Client: What is the starting design, and how does it sit on its target?

Consultant: It is a nanobody against an Ead/Ea22-like family protein, possibly a single domain of it.

Target: MMTEKELQEIRDRVEKATSGPWKERARNGDFMLIERGLIIAGTKSDLDFIINAREDIPNLLSEIDRLKKALIEIKEILS

Starting nanobody: QVQLVESGGGLVQAGDSLRLSCAASGRTDLLSASGWFRQALGKEREFVAVINLNDGDTYYTDSVKGRFTISRDNAKNTVYLQMNSLKPEDTAVYYCARGFGFYPRRAYRLSKYDYWGQGTQVTVSS

Backbone model:
Amino acid sequence: MMTEKELQEIRDRVEKATSGPWKERARNGDFMLIERGLIIAGTKSDLDFIINAREDIPNLLSEIDRLKKALIEIKEILS
Amino acid sequence: QVQLVESGGGLVQAGDSLRLSCAASGRTDLLSASGWFRQALGKEREFVAVINLNDGDTYYTDSVKGRFTISRDNAKNTVYLQMNSLKPEDTAVYYCARGFGFYPRRAYRLSKYDYWGQGTQVTVSS
């Protein structure tokens, strides 16, 4: 189970990494040039996973926050 | 259920110090970020300071750096704002707030905080 410390480490990495959204600027075989100057080597599937993670991870963090708020509200109702 | 109550506001002279307190109650264990905002008459609520309740990391707006210190006492579920070298420009209603994560570079965004106190007035006369 993920701890709050581990969640915060993910938030920190998201905050410190190059701002998104990451957009493909060029692709040469297994190399992708991302807007903002990042170059990544890998399979097409790996590169697609990485470029989309730049938005997917912040979105998942927001959903976790929404679920935490819902839990507080549900517990308030049940008490 | 989550309640935040500010205290410690008042009327002081320029150059004086004040310490604000924000006592939290209810189900706060998931709320790992705590911040202070202020709202001067006729202006929008603006960010002052934020603290990560788990490790104590802090972030401040530029106009208060070196003068204000945010701190925490997790045993009392209380966050403080020590305000030194107060200026008339610091006059405002001060609000404490809590959110689910510590986002220092986005701490100015009100949407990062889900729970708010009702505010305490700080007035600094020249």

Every structure here, and every gain, loss or tie, is a computational estimate rather than a measurement. Numbering is sequential along each chain, without antibody conventions.

The nanobody lies against the target's helices. In its CDR3 loop, Phe100 rests on target Asp65, Lys68, Lys69 and Ile72, and residues 102 to 106 reach target Gln8, Arg11 and Glu15. CDR1 meets target Glu4, Lys68, Ile72 and Lys75. Each round is compared with the parent sequence, the best design so far.

Client: What would you expect from phenylalanine 102 to tyrosine, tyrosine 103 to tryptophan, arginine 105 to asparagine and aspartate 114 to glutamate together?

Consultant: Much stronger predicted binding, so this becomes the parent sequence. Trp103 gives up tyrosine's hydrogen bond to target Arg11 but extends its packing beyond Arg11 and Glu15 to Val14 and Leu61. Glu114 keeps the salt bridge to target Lys69 and adds packing. Tyr102 and Asn105 retain backbone hydrogen bonds to target Gln8 and Glu15, respectively. The wider hydrophobic contact may help, but this round cannot apportion credit.

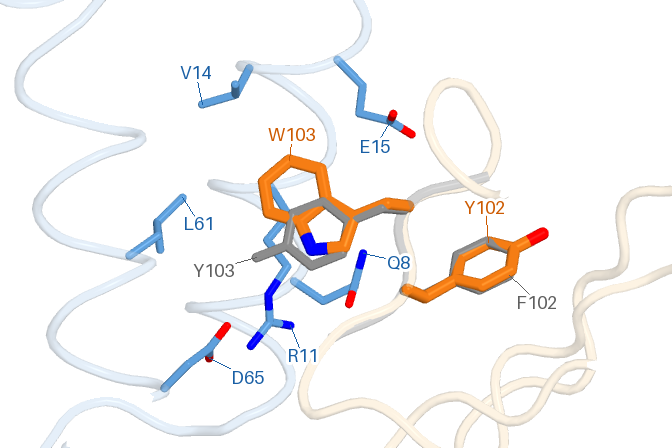
Tyrosine 103 to tryptophan and phenylalanine 102 to tyrosine near Gln8, Arg11, Val14 and Leu61, with old side chains gray, new ones orange and target residues blue. These views use one predicted model apiece and draw its polar contacts as dashes; some don't hold up in repeat predictions, and the text doesn't count them.

Client: Does glycine 101 to leucine tend to improve or spoil binding?

Consultant: It is predicted to spoil it badly. Gly101 only grazes target Gln8 and Arg11, yet with leucine no reliable pose emerges. The loop may need glycine's small size or backbone freedom.

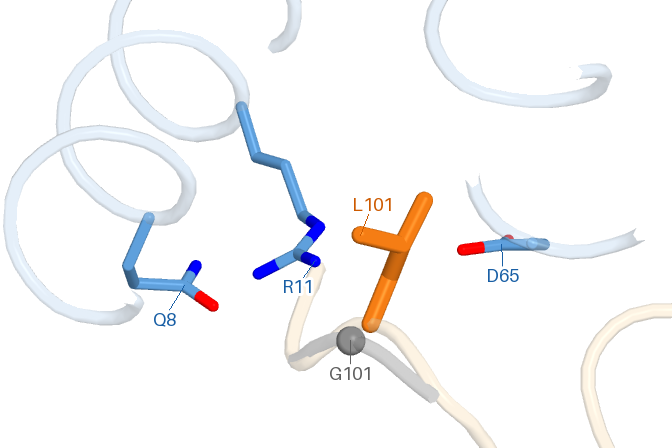
Glycine 101 to leucine, overlaid on the parent pose, near target Gln8, Arg11 and Asp65.

Client: True or false: tryptophan 103 to phenylalanine would favor binding.

Consultant: False; predicted binding falls sharply. The smaller ring still meets target Arg11 and Glu15 but misses Val14 and Leu61, suggesting that tryptophan's reach matters. The nanobody also loses Ser32's hydrogen bond to target Glu4 and Arg106's salt bridge to Glu15.

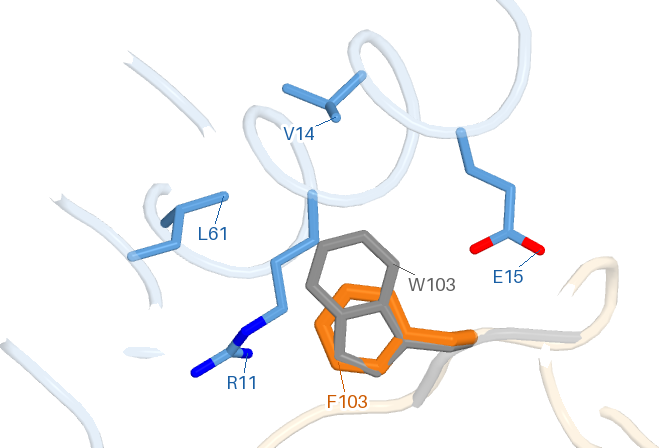
Tryptophan 103 to phenylalanine beside target Arg11, Val14, Glu15 and Leu61.

Client: What would arginine 27 to glycine, leucine 30 to methionine, leucine 31 to lysine and phenylalanine 100 to tyrosine do?

Consultant: Probably weaken binding greatly. In the parent sequence, Arg27 lies against target Lys75, Leu30 against Lys68, and Leu31 and Phe100 near Ile72. The variant cannot be placed with confidence, and no single mutation can be blamed.

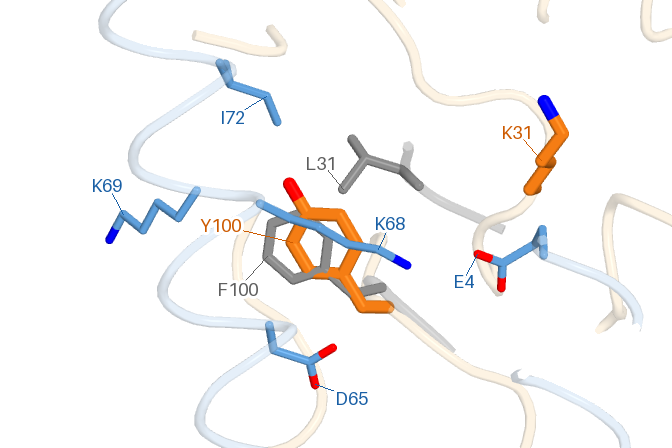
Phenylalanine 100 to tyrosine and leucine 31 to lysine, overlaid on the parent pose, near target Glu4, Lys68 and Ile72.

Client: Does asparagine 105 to histidine help or hurt?

Consultant: It seems to do neither in the predictions, so Asn105 stays. Both residues pack against target Glu15 and hydrogen-bond to it through their backbone, which may explain the tolerance. A new hydrogen bond from nanobody Arg27 to target Ser79 brings no evident benefit.

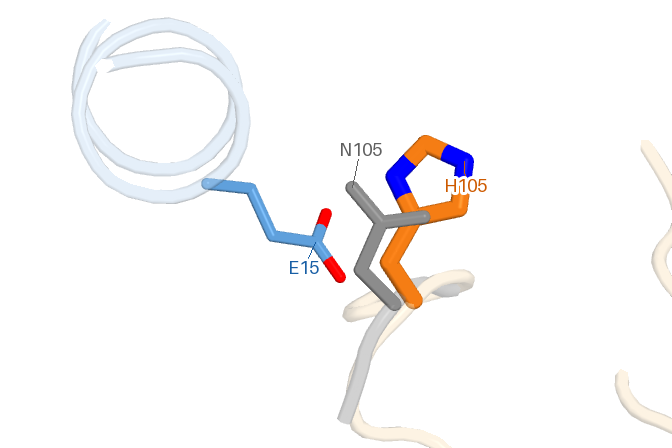
Asparagine 105 to histidine beside target Glu15.

Client: True or false: proline 104 to phenylalanine would favor binding.

Consultant: False; it is expected to disfavor it. Proline packs against target Glu15; phenylalanine adds a backbone hydrogen bond there and reaches Lys16. However, nanobody Trp103 loses target Val14, Asn105 loses its packing on Glu15, and Ser32 loses its bond to Glu4. Proline's rigid ring may hold its neighbors in place.

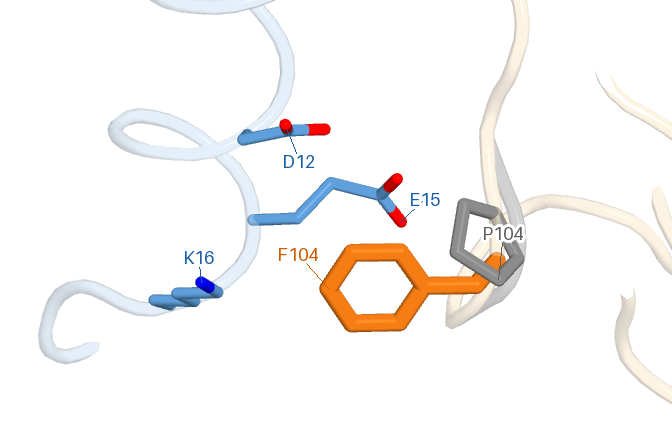
Proline 104 to phenylalanine near target Asp12, Glu15 and Lys16.

Client: What do you expect from phenylalanine 100 to histidine?

Consultant: Much weaker predicted binding, with no dependable pose. Phenylalanine lies against target Ile72 and probably the hydrocarbon stems of Lys68 and Lys69. A smaller, more polar ring may cover that surface poorly.

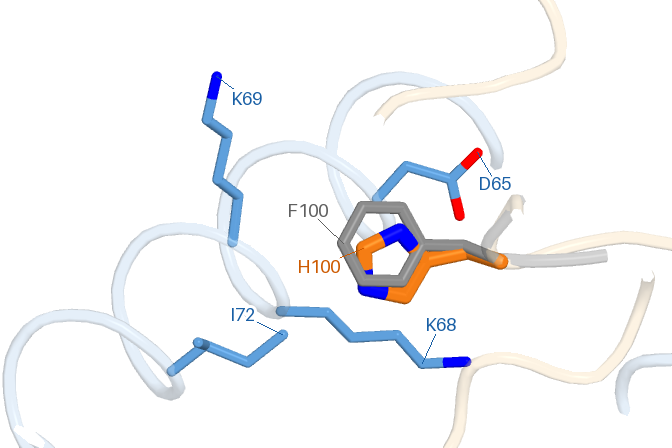
Phenylalanine 100 to histidine, overlaid on the parent pose, among target Asp65, Lys68, Lys69 and Ile72.

Client: Does arginine 106 to methionine tend to improve or spoil binding?

Consultant: It is predicted to improve it, and Met106 joins the parent sequence. Arginine forms a salt bridge with target Glu15 but also sits near the positive target Arg54. Methionine keeps the packing and backbone hydrogen bond to Glu15 without that repulsion, which apparently outweighs losing the bridge.

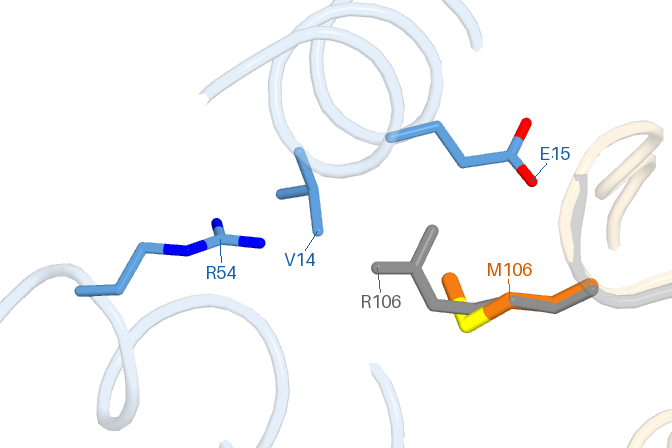
Arginine 106 to methionine near target Val14, Glu15 and Arg54.

Client: True or false: asparagine 54 to serine, glycine 101 to alanine, asparagine 105 to leucine and methionine 106 to isoleucine would together favor binding.

Consultant: False; modelled binding is far weaker. Nanobody position 54, in CDR2, still just brushes target Glu4, and Leu105 keeps asparagine's contacts. Ala101 now presses against target Arg11, while Ile106 loses the packing on Glu15. Either could contribute, but these modest shifts do not explain so large a drop.

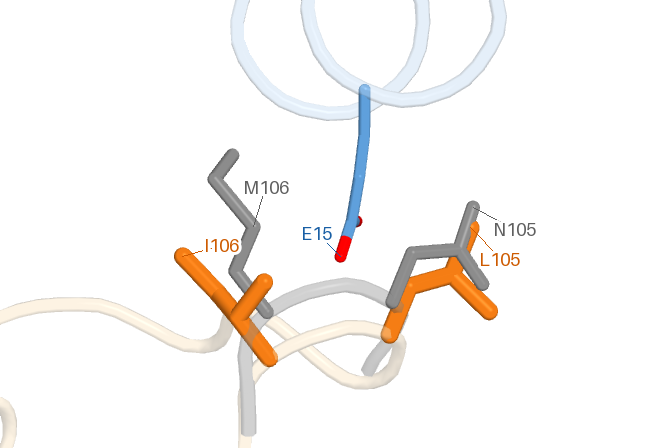
Asparagine 105 to leucine and methionine 106 to isoleucine beside target Glu15.

Client: What would phenylalanine 100 to proline, glycine 101 to glutamate, proline 104 to serine and tyrosine 115 to asparagine do?

Consultant: Probably weaken binding severely; no convincing pose remains. The rings at 100 and 115, which both cover target Ile72, are gone, as are the glycine and proline that may shape the loop. Their separate costs are unknown.

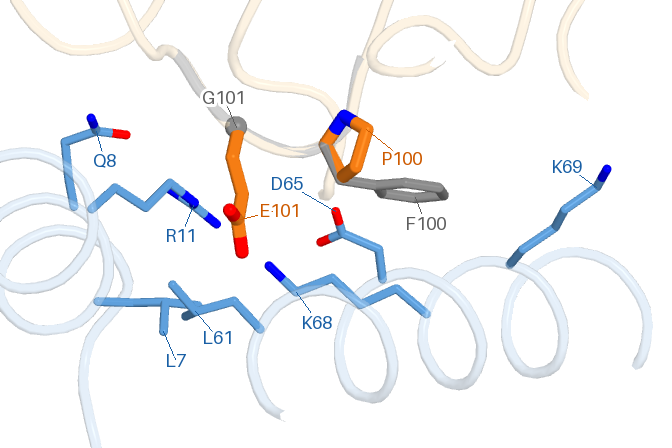
Phenylalanine 100 to proline and glycine 101 to glutamate, overlaid on the parent pose, near target Gln8, Arg11, Asp65 and Lys68.

Client: Does arginine 27 to tryptophan help or hurt?

Consultant: It helps predicted binding and is carried forward. Arginine packs only against target Lys75, another positive residue. Tryptophan keeps that contact and adds Leu71 and Ile72. Covering this hydrophobic patch plausibly more than repays the loss of nanobody Gln1's backbone hydrogen bond to target Glu76.

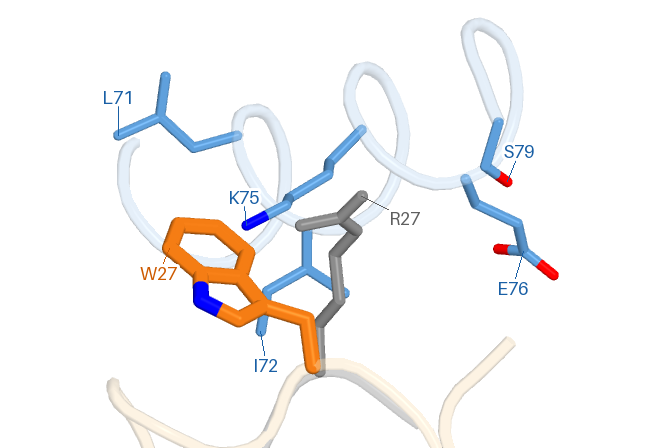
Arginine 27 to tryptophan near target Leu71, Ile72 and Lys75.

Client: True or false: leucine 31 to isoleucine, tyrosine 102 to aspartate, proline 104 to isoleucine and asparagine 105 to serine would favor binding.

Consultant: False; the prediction is far worse, and the pose is uncertain. Leu31 hardly meets target Ile72, but the other three positions lie along target Gln8 and Glu15. Losing proline or bringing a negative charge toward the acidic Asp12 and Glu15 could hurt, though neither is isolated here.

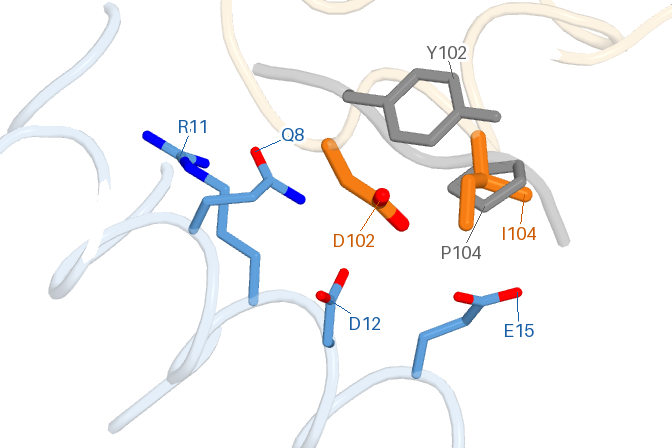
Tyrosine 102 to aspartate and proline 104 to isoleucine near target Gln8, Arg11, Asp12 and Glu15.

Client: What do you expect from tryptophan 27 to arginine, phenylalanine 100 to tyrosine, glycine 101 to serine and glutamate 114 to aspartate?

Consultant: Much weaker predicted binding, without a trustworthy pose. This removes the tryptophan covering target Leu71 and Ile72, shortens the side chain paired with target Lys69, and alters two central loop residues. The cause cannot be singled out.

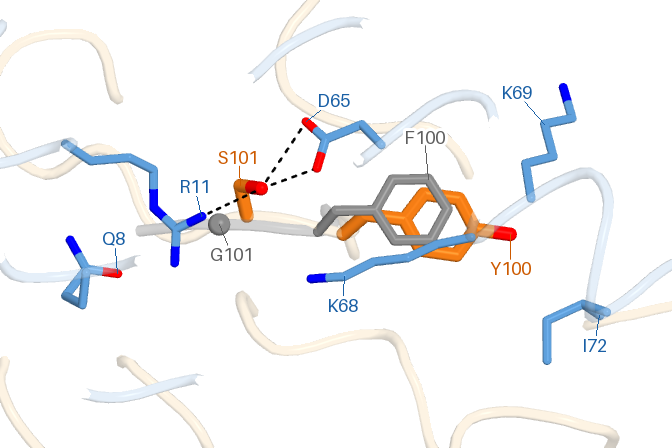
Phenylalanine 100 to tyrosine and glycine 101 to serine near target Gln8, Arg11, Asp65 and Lys68.

Client: Does phenylalanine 100 to tyrosine alone improve or spoil binding?

Consultant: Neither, by the predictions, so Phe100 stays. Tyrosine loses target Ile72 but still lies against Asp65, Lys68 and Lys69. A six-membered aromatic ring seems sufficient, which suggests that the accompanying mutations drive the losses in the combinations containing Tyr100.

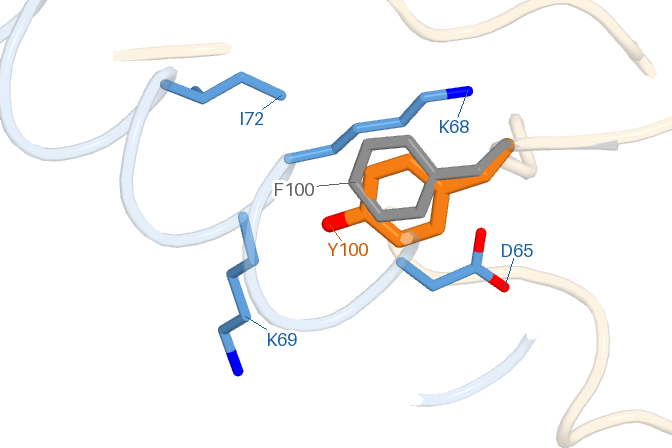
Phenylalanine 100 to tyrosine among target Asp65, Lys68, Lys69 and Ile72.

Client: True or false: phenylalanine 100 to lysine would favor binding.

Consultant: False; it is predicted to disfavor it strongly, leaving no credible pose. Lysine could in principle pair with target Asp65, but it replaces a flat ring with a flexible, positive chain beside Lys68 and Lys69. Lost packing and repulsion are both plausible causes.

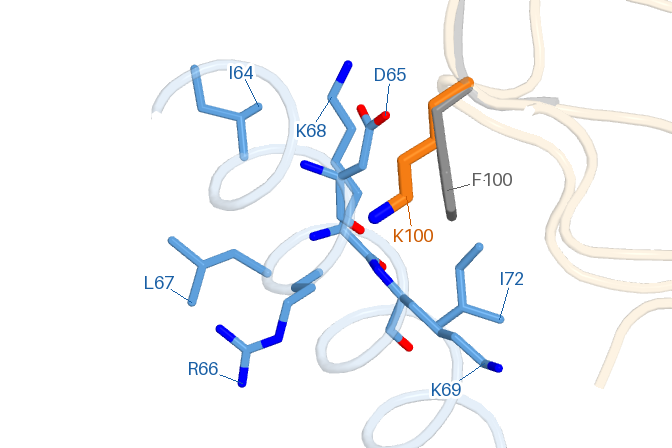
Phenylalanine 100 to lysine, overlaid on the parent pose, near target Asp65, Lys68, Lys69 and Ile72.

Client: What would tyrosine 102 to phenylalanine, proline 104 to valine, glutamate 114 to threonine and tyrosine 115 to isoleucine do?

Consultant: Probably weaken binding. Phe102 keeps the backbone bond to target Gln8, and Val104 trades packing on Glu15 for a backbone bond. Thr114 loses the salt bridge to target Lys69, Ile115 leaves Ile72, and Trp103 slips off Val14 and Leu61. Any of these losses may contribute.

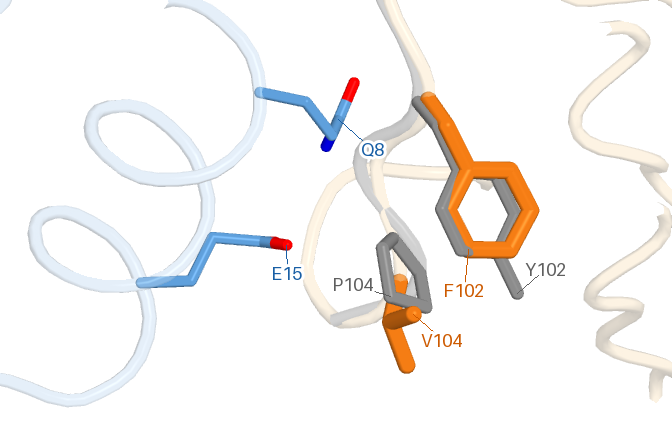
Tyrosine 102 to phenylalanine and proline 104 to valine near target Gln8 and Glu15.

Client: Does proline 104 to asparagine help or hurt?

Consultant: It hurts predicted binding. Asparagine swaps packing on target Glu15 for a backbone hydrogen bond, and nanobody Trp103 again loses Val14 and Leu61. Every modelled pose with proline replaced pulls Trp103 off Val14, supporting the idea that proline positions it.

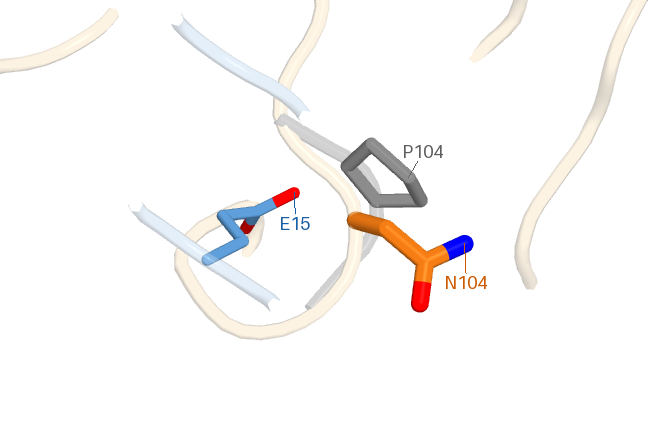
Proline 104 to asparagine beside target Glu15.

Client: True or false: tyrosine 115 to leucine would favor binding.

Consultant: False; computed binding weakens. Tyrosine rests on target Ile72, whereas leucine finds no stable contact, perhaps for lack of reach. Nanobody Gln1 and Val2 gain contacts with target Glu76, and Leu31 with Ile72, apparently without compensating.

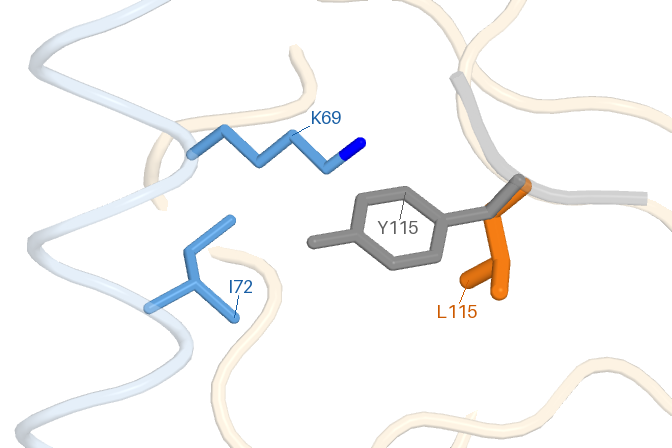
Tyrosine 115 to leucine near target Lys69 and Ile72.

Client: Which design is best overall?

Consultant: The one carrying Trp27, Tyr102, Trp103, Asn105, Met106 and Glu114. It is predicted to bind far better than the start, with moderate confidence in the interface.

Final nanobody: QVQLVESGGGLVQAGDSLRLSCAASGWTDLLSASGWFRQALGKEREFVAVINLNDGDTYYTDSVKGRFTISRDNAKNTVYLQMNSLKPEDTAVYYCARGFGYWPNMAYRLSKYEYWGQGTQVTVSS

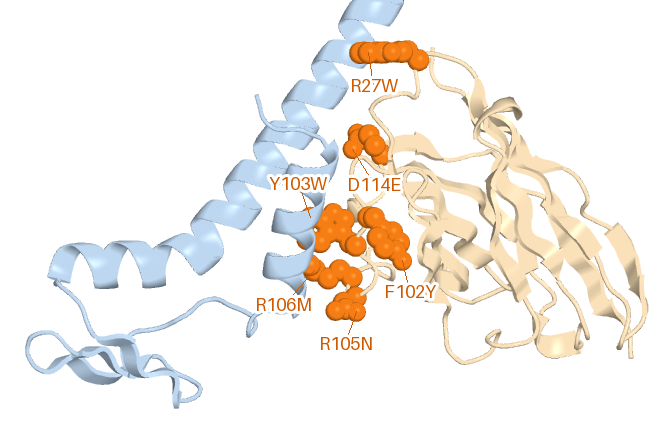
The whole final complex, with the target pale blue, the nanobody pale orange and side chains that differ from the start as orange spheres.

Client: What does this target want from a binder?

Consultant: The predictions favor aromatic rings on the hydrophobic parts of its helices: Trp103 reaching target Val14 and Leu61, Trp27 over Leu71 and Ile72, Tyr115 on Ile72, and phenylalanine or tyrosine at 100 against Lys68 and Lys69. They favor keeping Gly101 and Pro104, probably for loop shape. Beside target Glu15, the binder's backbone supplies hydrogen bonds, with asparagine or histidine at 105 and neutral methionine at 106. Glu114 pairs with target Lys69, though its benefit is never isolated.

They disfavor positive side chains near target Arg54, Lys68, Lys69 and Lys75, smaller side chains at 103 and 115, histidine at 100, bulk at 101, and trading Pro104 for an extra hydrogen bond.